Scientist: The target is a thioredoxin domain-containing protein from Rhizopus: MGRLYFEIMGVLDNDQLQRFVKDERKLALYFTAPGCGLSAAIRSTIYRLSQEYKDIHFLEVDIEYFSDVLDEYGVRTTPTVVFFQDGERLNAIVGPNPYRIYAENIDTIFI

The starting binder is a nanobody, numbered sequentially rather than by an antibody scheme: QVQLVESGGGLVQAGGSLRLSCAASGSISSINLMGWYRQAPGKERELVAAIFDDGDTDYADSVKGRFTISRDNAKNTVYLQMNSLKPEDTAVYYCNFVAAGPGLPGGEFYEYWGKGTPVTVSS

Predicted structure:
Amino acid sequence: MGRLYFEIMGVLDNDQLQRFVKDERKLALYFTAPGCGLSAAIRSTIYRLSQEYKDIHFLEVDIEYFSDVLDEYGVRTTPTVVFFQDGERLNAIVGPNPYRIYAENIDTIFI
Amino acid sequence: QVQLVESGGGLVQAGGSLRLSCAASGSISSINLMGWYRQAPGKERELVAAIFDDGDTDYADSVKGRFTISRDNAKNTVYLQMNSLKPEDTAVYYCNFVAAGPGLPGGEFYEYWGKGTPVTVSS
């Protein structure tokens, strides 16, 4: 059976999340909520990005486990992708977007 | 309020074709994403195909090359052309729209689901 689901490493706790943010050279945090249709389509898009941009570490953050983290990262809705470089928060992309929007942002925001 | 209405399902022999349609019966604007999902008895609902407002598409591996998703933004309608149908395509097919809520920047995204249209592919 063909699947569009993919494996992106999930963050299990806030300490782990903060370590990734501080330690990774290029990081993309994919903030998600439990849901059937929306998460599957966007998760497929994020997976495609991770295959094209192998120098960026993509992590999934399930907001049901991390209610306090939303304020820390300024995330008000899901899906939202937030980019970091060397611990510095860069751009965020709010809402369900096609691959092109994410790719254009990636191509311009990392040095 | 807003309801999604699927049509085009039914019974077809293996190798045949069907074209599914889904339209909103109400006012809905700024539809970012339209998709088709399916659920066979005893299985979880799975994404079949999705199409974004810029025309970018994504397909399940099991349907690539056989199914084509398209959208008509003027009619708020999504289509699924299903060719070379196989018995394993038998399922209830659901359409799904994701749209921005009215008025507020950084606001909510709303997800709408159809009631489903059964597709049966006989061997």

How does it sit?

Colleague: Every structure and binding effect here is computed, not measured. The binder's CDR2 lies against the target's I42, S44 and N97 to R100, while N32 in CDR1 meets target P96. CDR3 reaches the target's G37, L38, G95 and P96, with framework residues alongside.

Scientist: How does the D54Y mutant bind compared with the start?

Colleague: More weakly, by prediction. In CDR2, D54 rests on target P98 and forms a salt bridge with target R100. Tyrosine is bulkier and uncharged, and the mutant has no reliable placement.

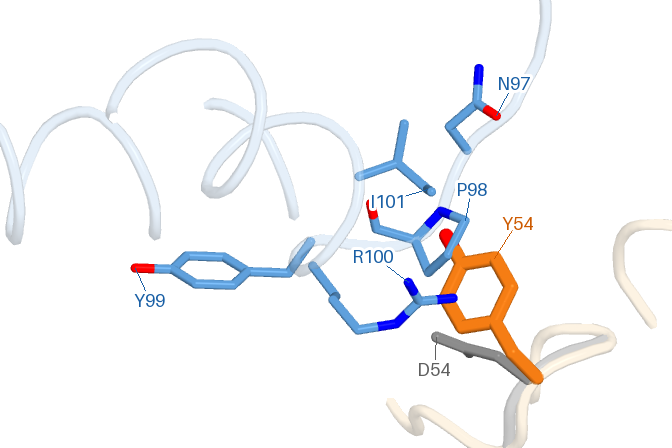
D54Y near target P98 and R100, with the old side chain gray, the new one orange and target residues blue. The close-ups each come from a single predicted structure, whose polar contacts are dashed; a bond that most other predictions lack is treated as absent in the text.

Scientist: If the binder carried Y59I, would binding get stronger?

Colleague: No, it is predicted to weaken sharply. Y59, in CDR2, has no lasting target contact, yet with isoleucine the docking becomes uncertain. The contacts don't explain this.

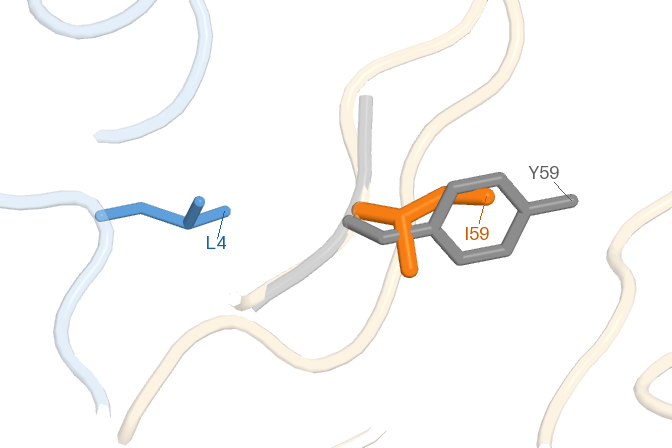
Y59I, with target L4.

Scientist: True or false: D56W strengthens binding.

Colleague: False; predicted binding is essentially unchanged. D56, in CDR2, touches target P98 and hydrogen-bonds to the backbone of target Y99. Tryptophan, in a different pose, lies against the target's Y47 and R48 and hydrogen-bonds to its E52. That looks like an even trade, and D56 stays.

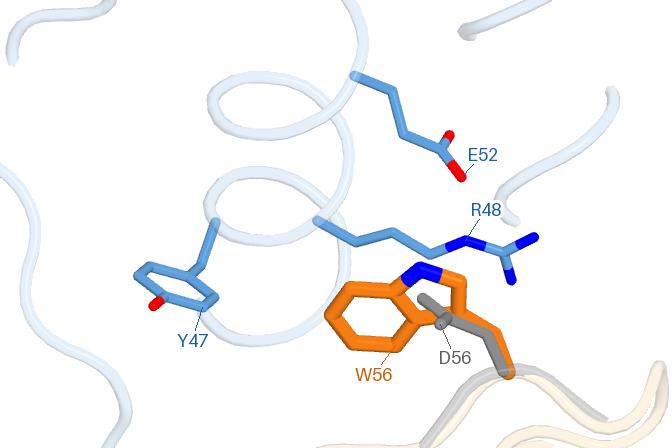
D56W, with target Y47, R48 and E52.

Scientist: Does Y59D strengthen binding?

Colleague: No, modelled binding gets weaker, and the placement is again doubtful. Since both a greasy and a charged replacement lose, the tyrosine may support the binder's own structure.

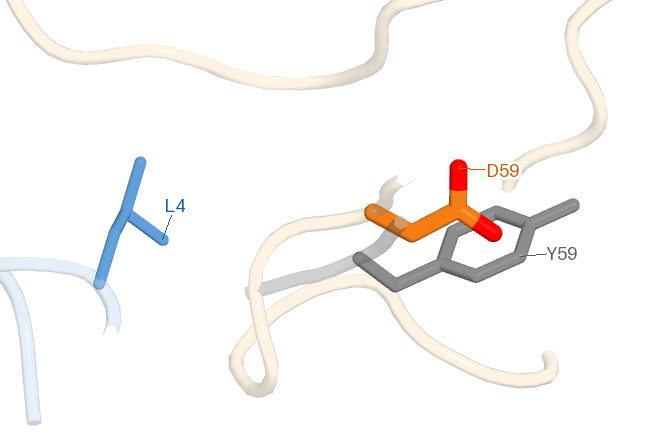
Y59D, with target L4.

Scientist: Does L33G/G106P leave binding unchanged?

Colleague: No, predicted binding falls steeply. L33 in CDR1 grazes the target's L38 and A41, and G106 in CDR3 grazes its T77. The mutant finds no clear fit. Glycine loosens a backbone and proline restricts one, but either mutation could be responsible.

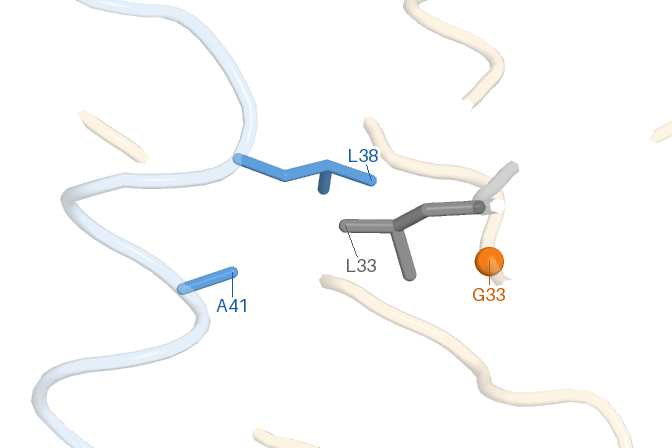
L33G, with target L38 and A41.

Scientist: How does F109D compare?

Colleague: It is expected to bind far more weakly, with no dependable pose. The F109 ring, in CDR3, covers the target's G95 and P96. Aspartate probably loses that nonpolar cover and brings a charge that is costly to bury.

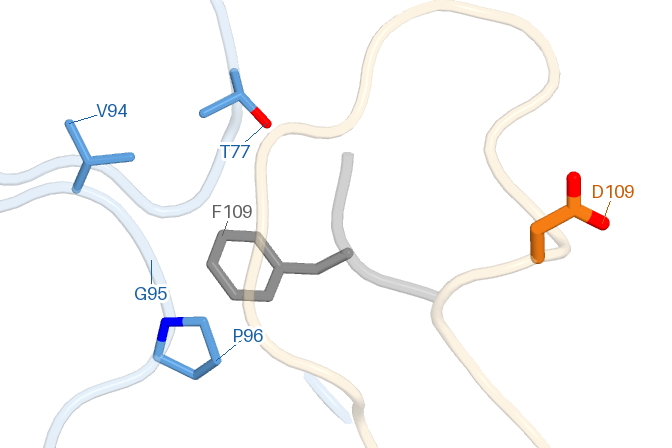
F109D, with target T77, V94, G95 and P96.

Scientist: Would D58Y make binding stronger?

Colleague: Yes, the prediction is stronger. D58, in CDR2, hydrogen-bonds to target S44, whereas tyrosine lies across the helix at A40, A41 and S44. Those small side chains plausibly leave room for a ring. Binder L33 and Y37 also gain contact with target L38, though binder E111 loses its hydrogen bond to that residue's backbone. This becomes the best design so far.

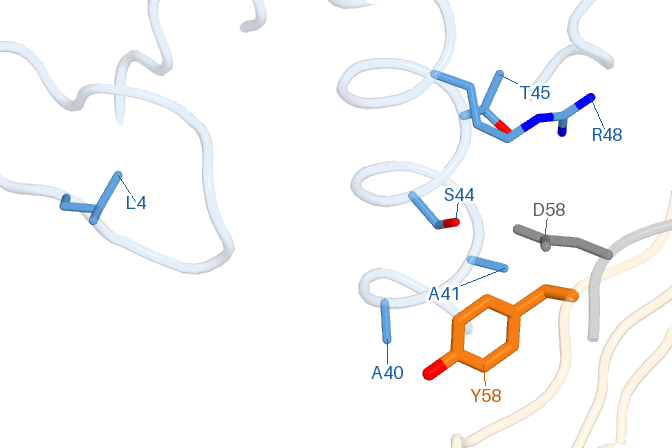
D58Y, with target A40, A41 and S44.

Scientist: True or false: adding F52Q/E111I improves on that.

Colleague: False; computed binding gets much weaker, and no convincing pose emerges. F52 in CDR2 leans on the target's N97 and P98, and E111 in CDR3 hydrogen-bonds to the backbone of its G37. Glutamine makes the first position polar and isoleucine cannot make that bond, but their effects can't be separated.

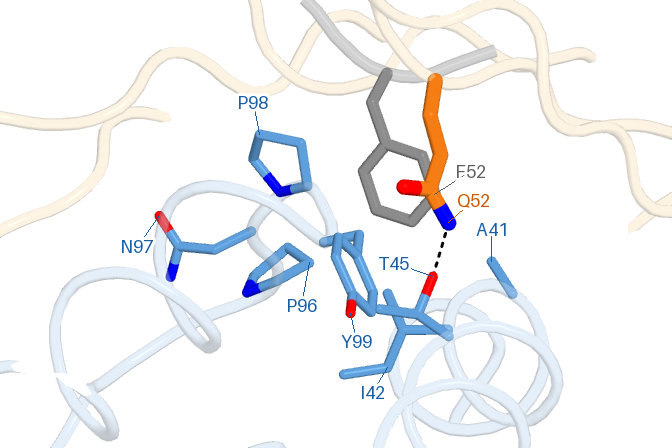
F52Q, with target I42, N97 and P98.

Scientist: Does L33S/E111L strengthen binding?

Colleague: No, it is predicted to be far weaker, with the placement unresolved. Serine offers little to replace L33's nonpolar contact with target L38, and leucine cannot keep E111's bond to target G37. Again, neither can be blamed alone.

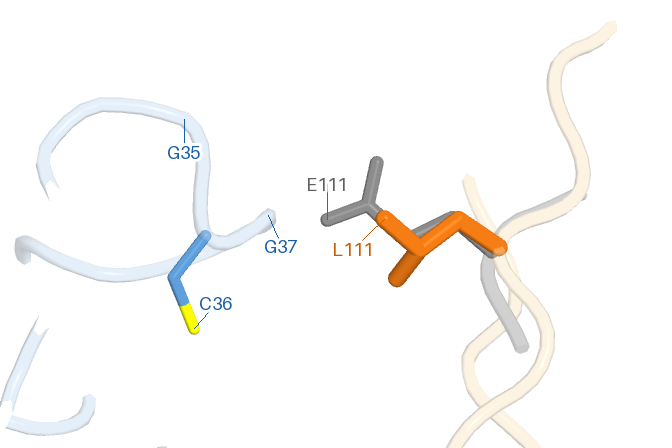
E111L, with target G35, C36 and G37.

Scientist: Does N32M leave binding unchanged?

Colleague: Yes, about unchanged in the prediction. Methionine touches target P96 just as asparagine does, while binder Y37 loses contact with target L38. The greasier side chain seems to add nothing, so N32 stays.

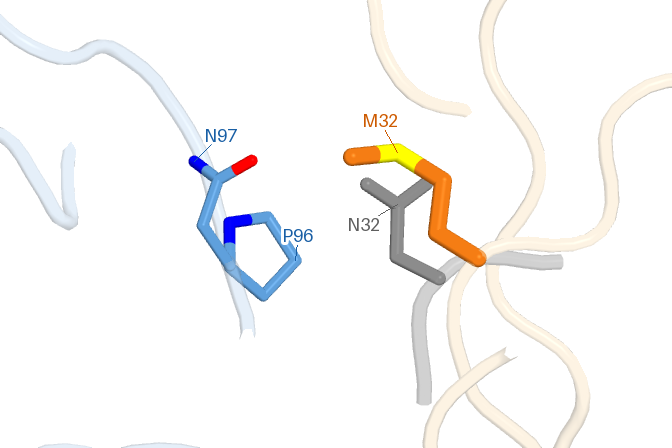
N32M, with target P96 and N97.

Scientist: How does D56E compare with the best design so far?

Colleague: Its predicted binding is weaker. In this design D56 forms a salt bridge with target R48. Glutamate keeps the charge but is one carbon longer, and the docking becomes unreliable. Charge alone apparently isn't enough; geometry may matter, given that tryptophan broke even in another pose.

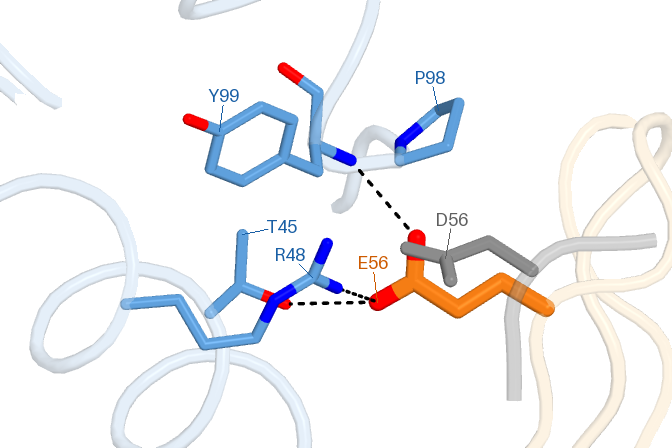
D56E, with target T45, R48, P98 and Y99.

Scientist: If the binder carried Y58H, would binding get stronger?

Colleague: No, it is expected to weaken. Histidine touches and hydrogen-bonds to target S44, but loses tyrosine's contact with the target's A40 and A41. As with aspartate, the bond seems worth less than covering the alanines.

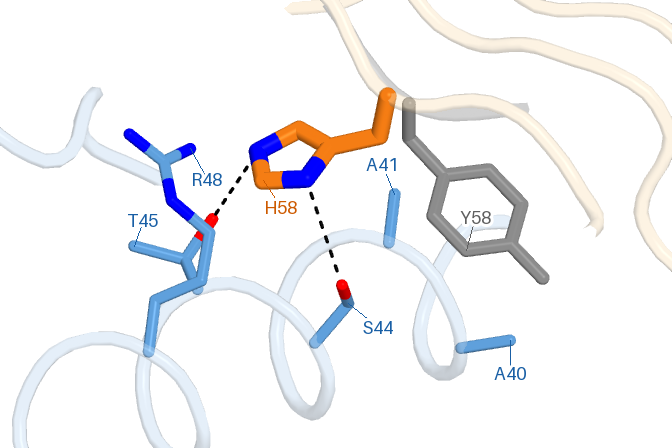
Y58H, with target A40, A41 and S44.

Scientist: True or false: Y58P strengthens binding.

Colleague: False; modelled binding drops heavily, and no firm pose remains. Proline probably cannot span the target helix as tyrosine does, and it may distort the binder's backbone.

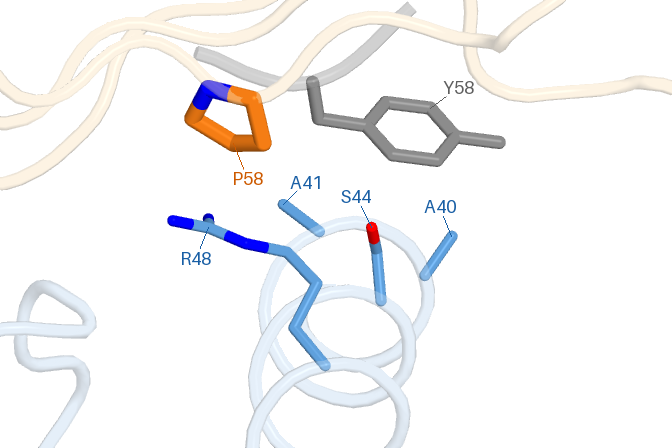
Y58P, with target A40, A41 and S44.

Scientist: Does Y58W strengthen binding?

Colleague: No, predicted binding gets weaker, and the placement is uncertain. Tryptophan is aromatic too, but its double ring may be too broad for tyrosine's spot over the target's A40, A41 and S44.

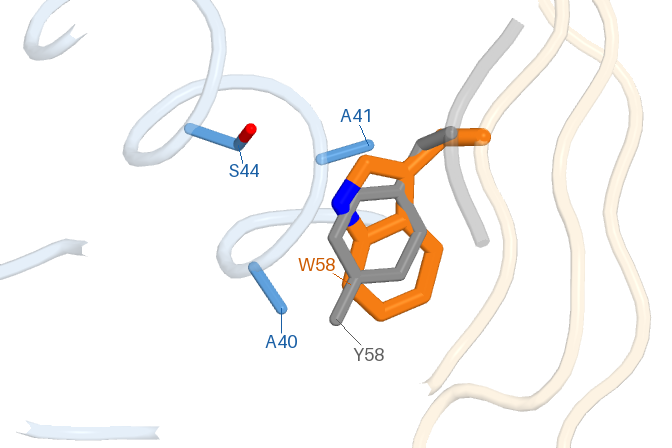
Y58W, with target A40, A41 and S44.

Scientist: Does F52L leave binding unchanged?

Colleague: No, computed binding goes up. The pose shifts, and leucine meets target I42 where phenylalanine met N97 and P98. Binder N32 trades its packing on target P96 for a hydrogen bond to target N97, binder L33 reaches P96, and binder F109 reaches target L38. Binder Y37 loses L38, and binder D54 loses its salt bridge to target R100. The smaller nonpolar side chain may let the loops settle better. F52L is carried forward.

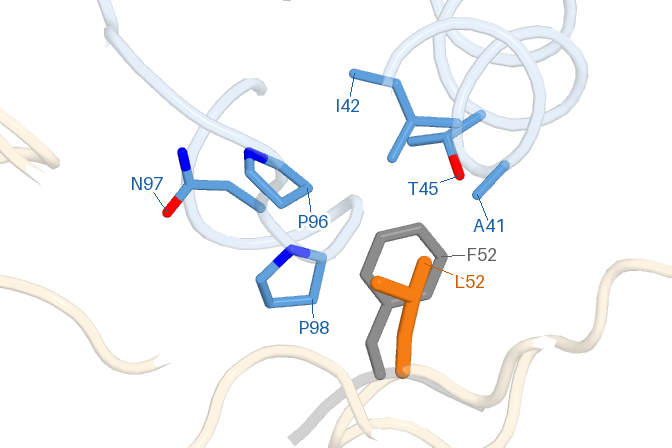
F52L, with target I42, N97 and P98.

Scientist: How does adding A99P compare?

Colleague: That mutant is predicted to bind more tightly, so it is kept. Neither alanine nor proline at this CDR3 position holds a target contact, and binder V98 actually loses touch with target L38. Proline might stiffen the loop in a useful shape, but the contacts don't account for the gain.

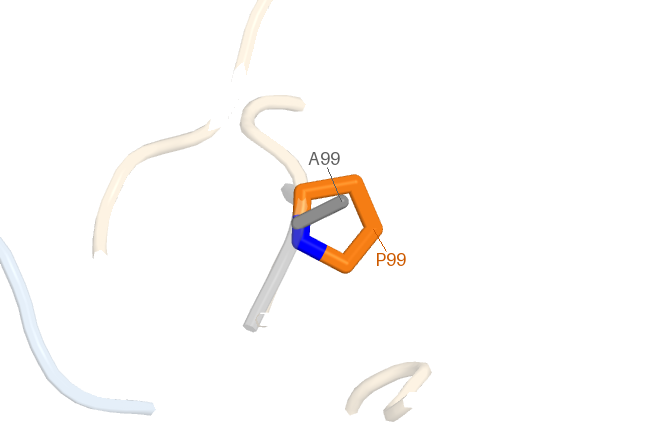
A99P, with no target residue close enough to draw.

Scientist: Would D54L make binding stronger?

Colleague: No, it would weaken greatly, by prediction. D54 now only brushes the target's P98 and Y99, and leucine holds no contact, although binder A100 gains one with target P98. With the salt bridge already gone, the contacts explain little. Tyrosine also lost here, so perhaps this loop position needs something small and polar.

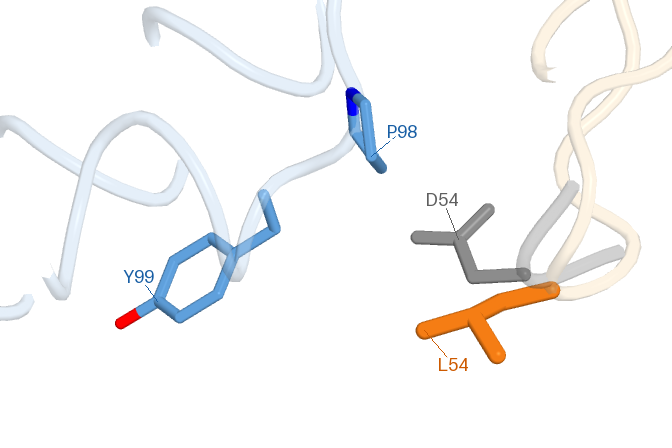
D54L, with target P98 and Y99.

Scientist: True or false: L52Y/V98A strengthens binding.

Colleague: False; expected binding is much weaker, without a trustworthy pose. L52 sits against target I42, and V98 in CDR3 against target P96. Tyrosine might crowd the first contact and alanine might fall short of the second, but their shares are unknown.

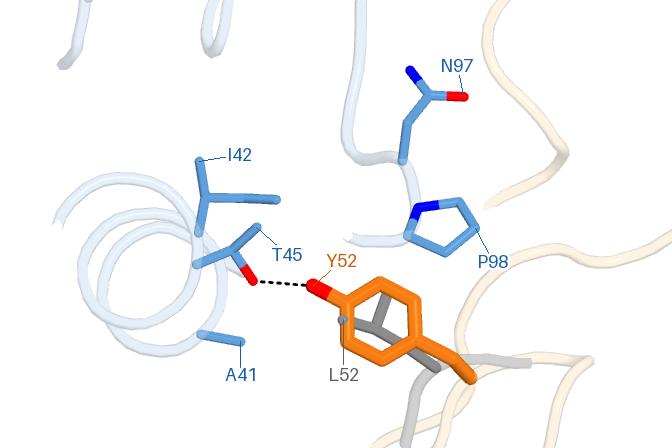
L52Y, with target I42, N97 and P98.

Scientist: Does Y110D/E111M strengthen binding?

Colleague: Yes, it strengthens predicted binding, and both mutations are kept. In CDR3, position 110 has no stable target contact before or after, and methionine at 111 only skims target L38, as glutamate did. The contacts don't explain the gain, and neither mutation can be credited alone.

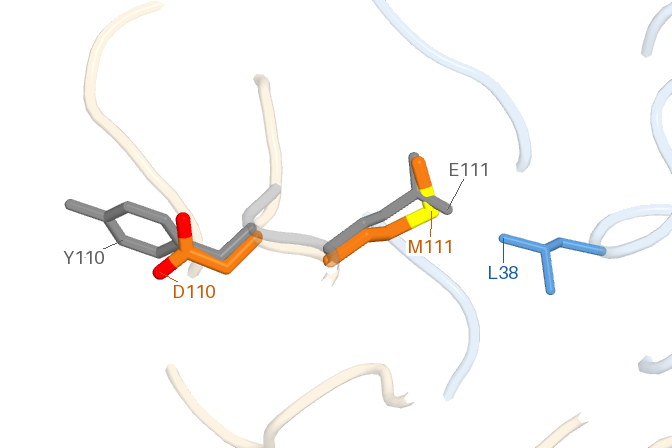
Y110D/E111M, with target L38.

Scientist: Which design comes out best overall?

Colleague: The one carrying F52L/D58Y/A99P/Y110D/E111M, predicted to bind far better than the start, with a confidently modelled interface: QVQLVESGGGLVQAGGSLRLSCAASGSISSINLMGWYRQAPGKERELVAAILDDGDTYYADSVKGRFTISRDNAKNTVYLQMNSLKPEDTAVYYCNFVPAGPGLPGGEFDMYWGKGTPVTVSS

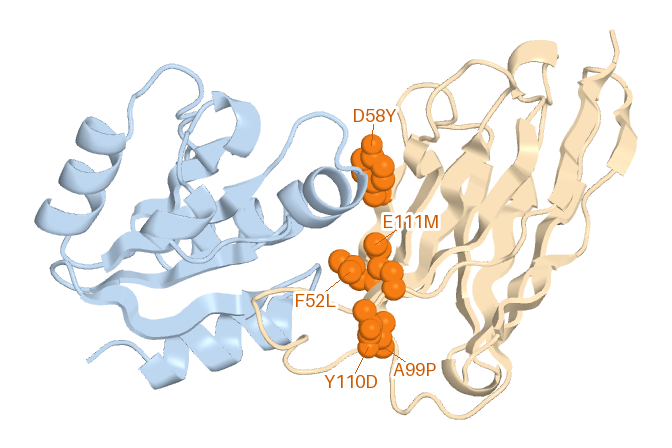
The final complex, with the target pale blue, the binder pale orange and the changed side chains as orange spheres.

Scientist: So what does this target want from a binder?

Colleague: The predictions favor nonpolar cover for its helix and the nearby loop. That means tyrosine at binder position 58 over the target's A40 and A41, leucine at 52 against its I42, and phenylalanine at 109 across its L38, T77 and V94 to P96. Binder L33 and V98 add contact with target P96.

Polar contacts surround these. Binder N32 hydrogen-bonds to target N97 and the P96 backbone, and the backbone of binder G107 bonds to target T77. Binder D53 and D56 pair with the target's R100 and R48, respectively. Proline at binder position 99 and the D110/M111 pair are favored despite little direct contact.

The predictions argue against aspartate at binder position 109, bulky nonpolar residues at 54, glutamate at 56, and histidine, proline or tryptophan at 58. They also favor keeping binder Y59, even though it has no lasting contact with the target.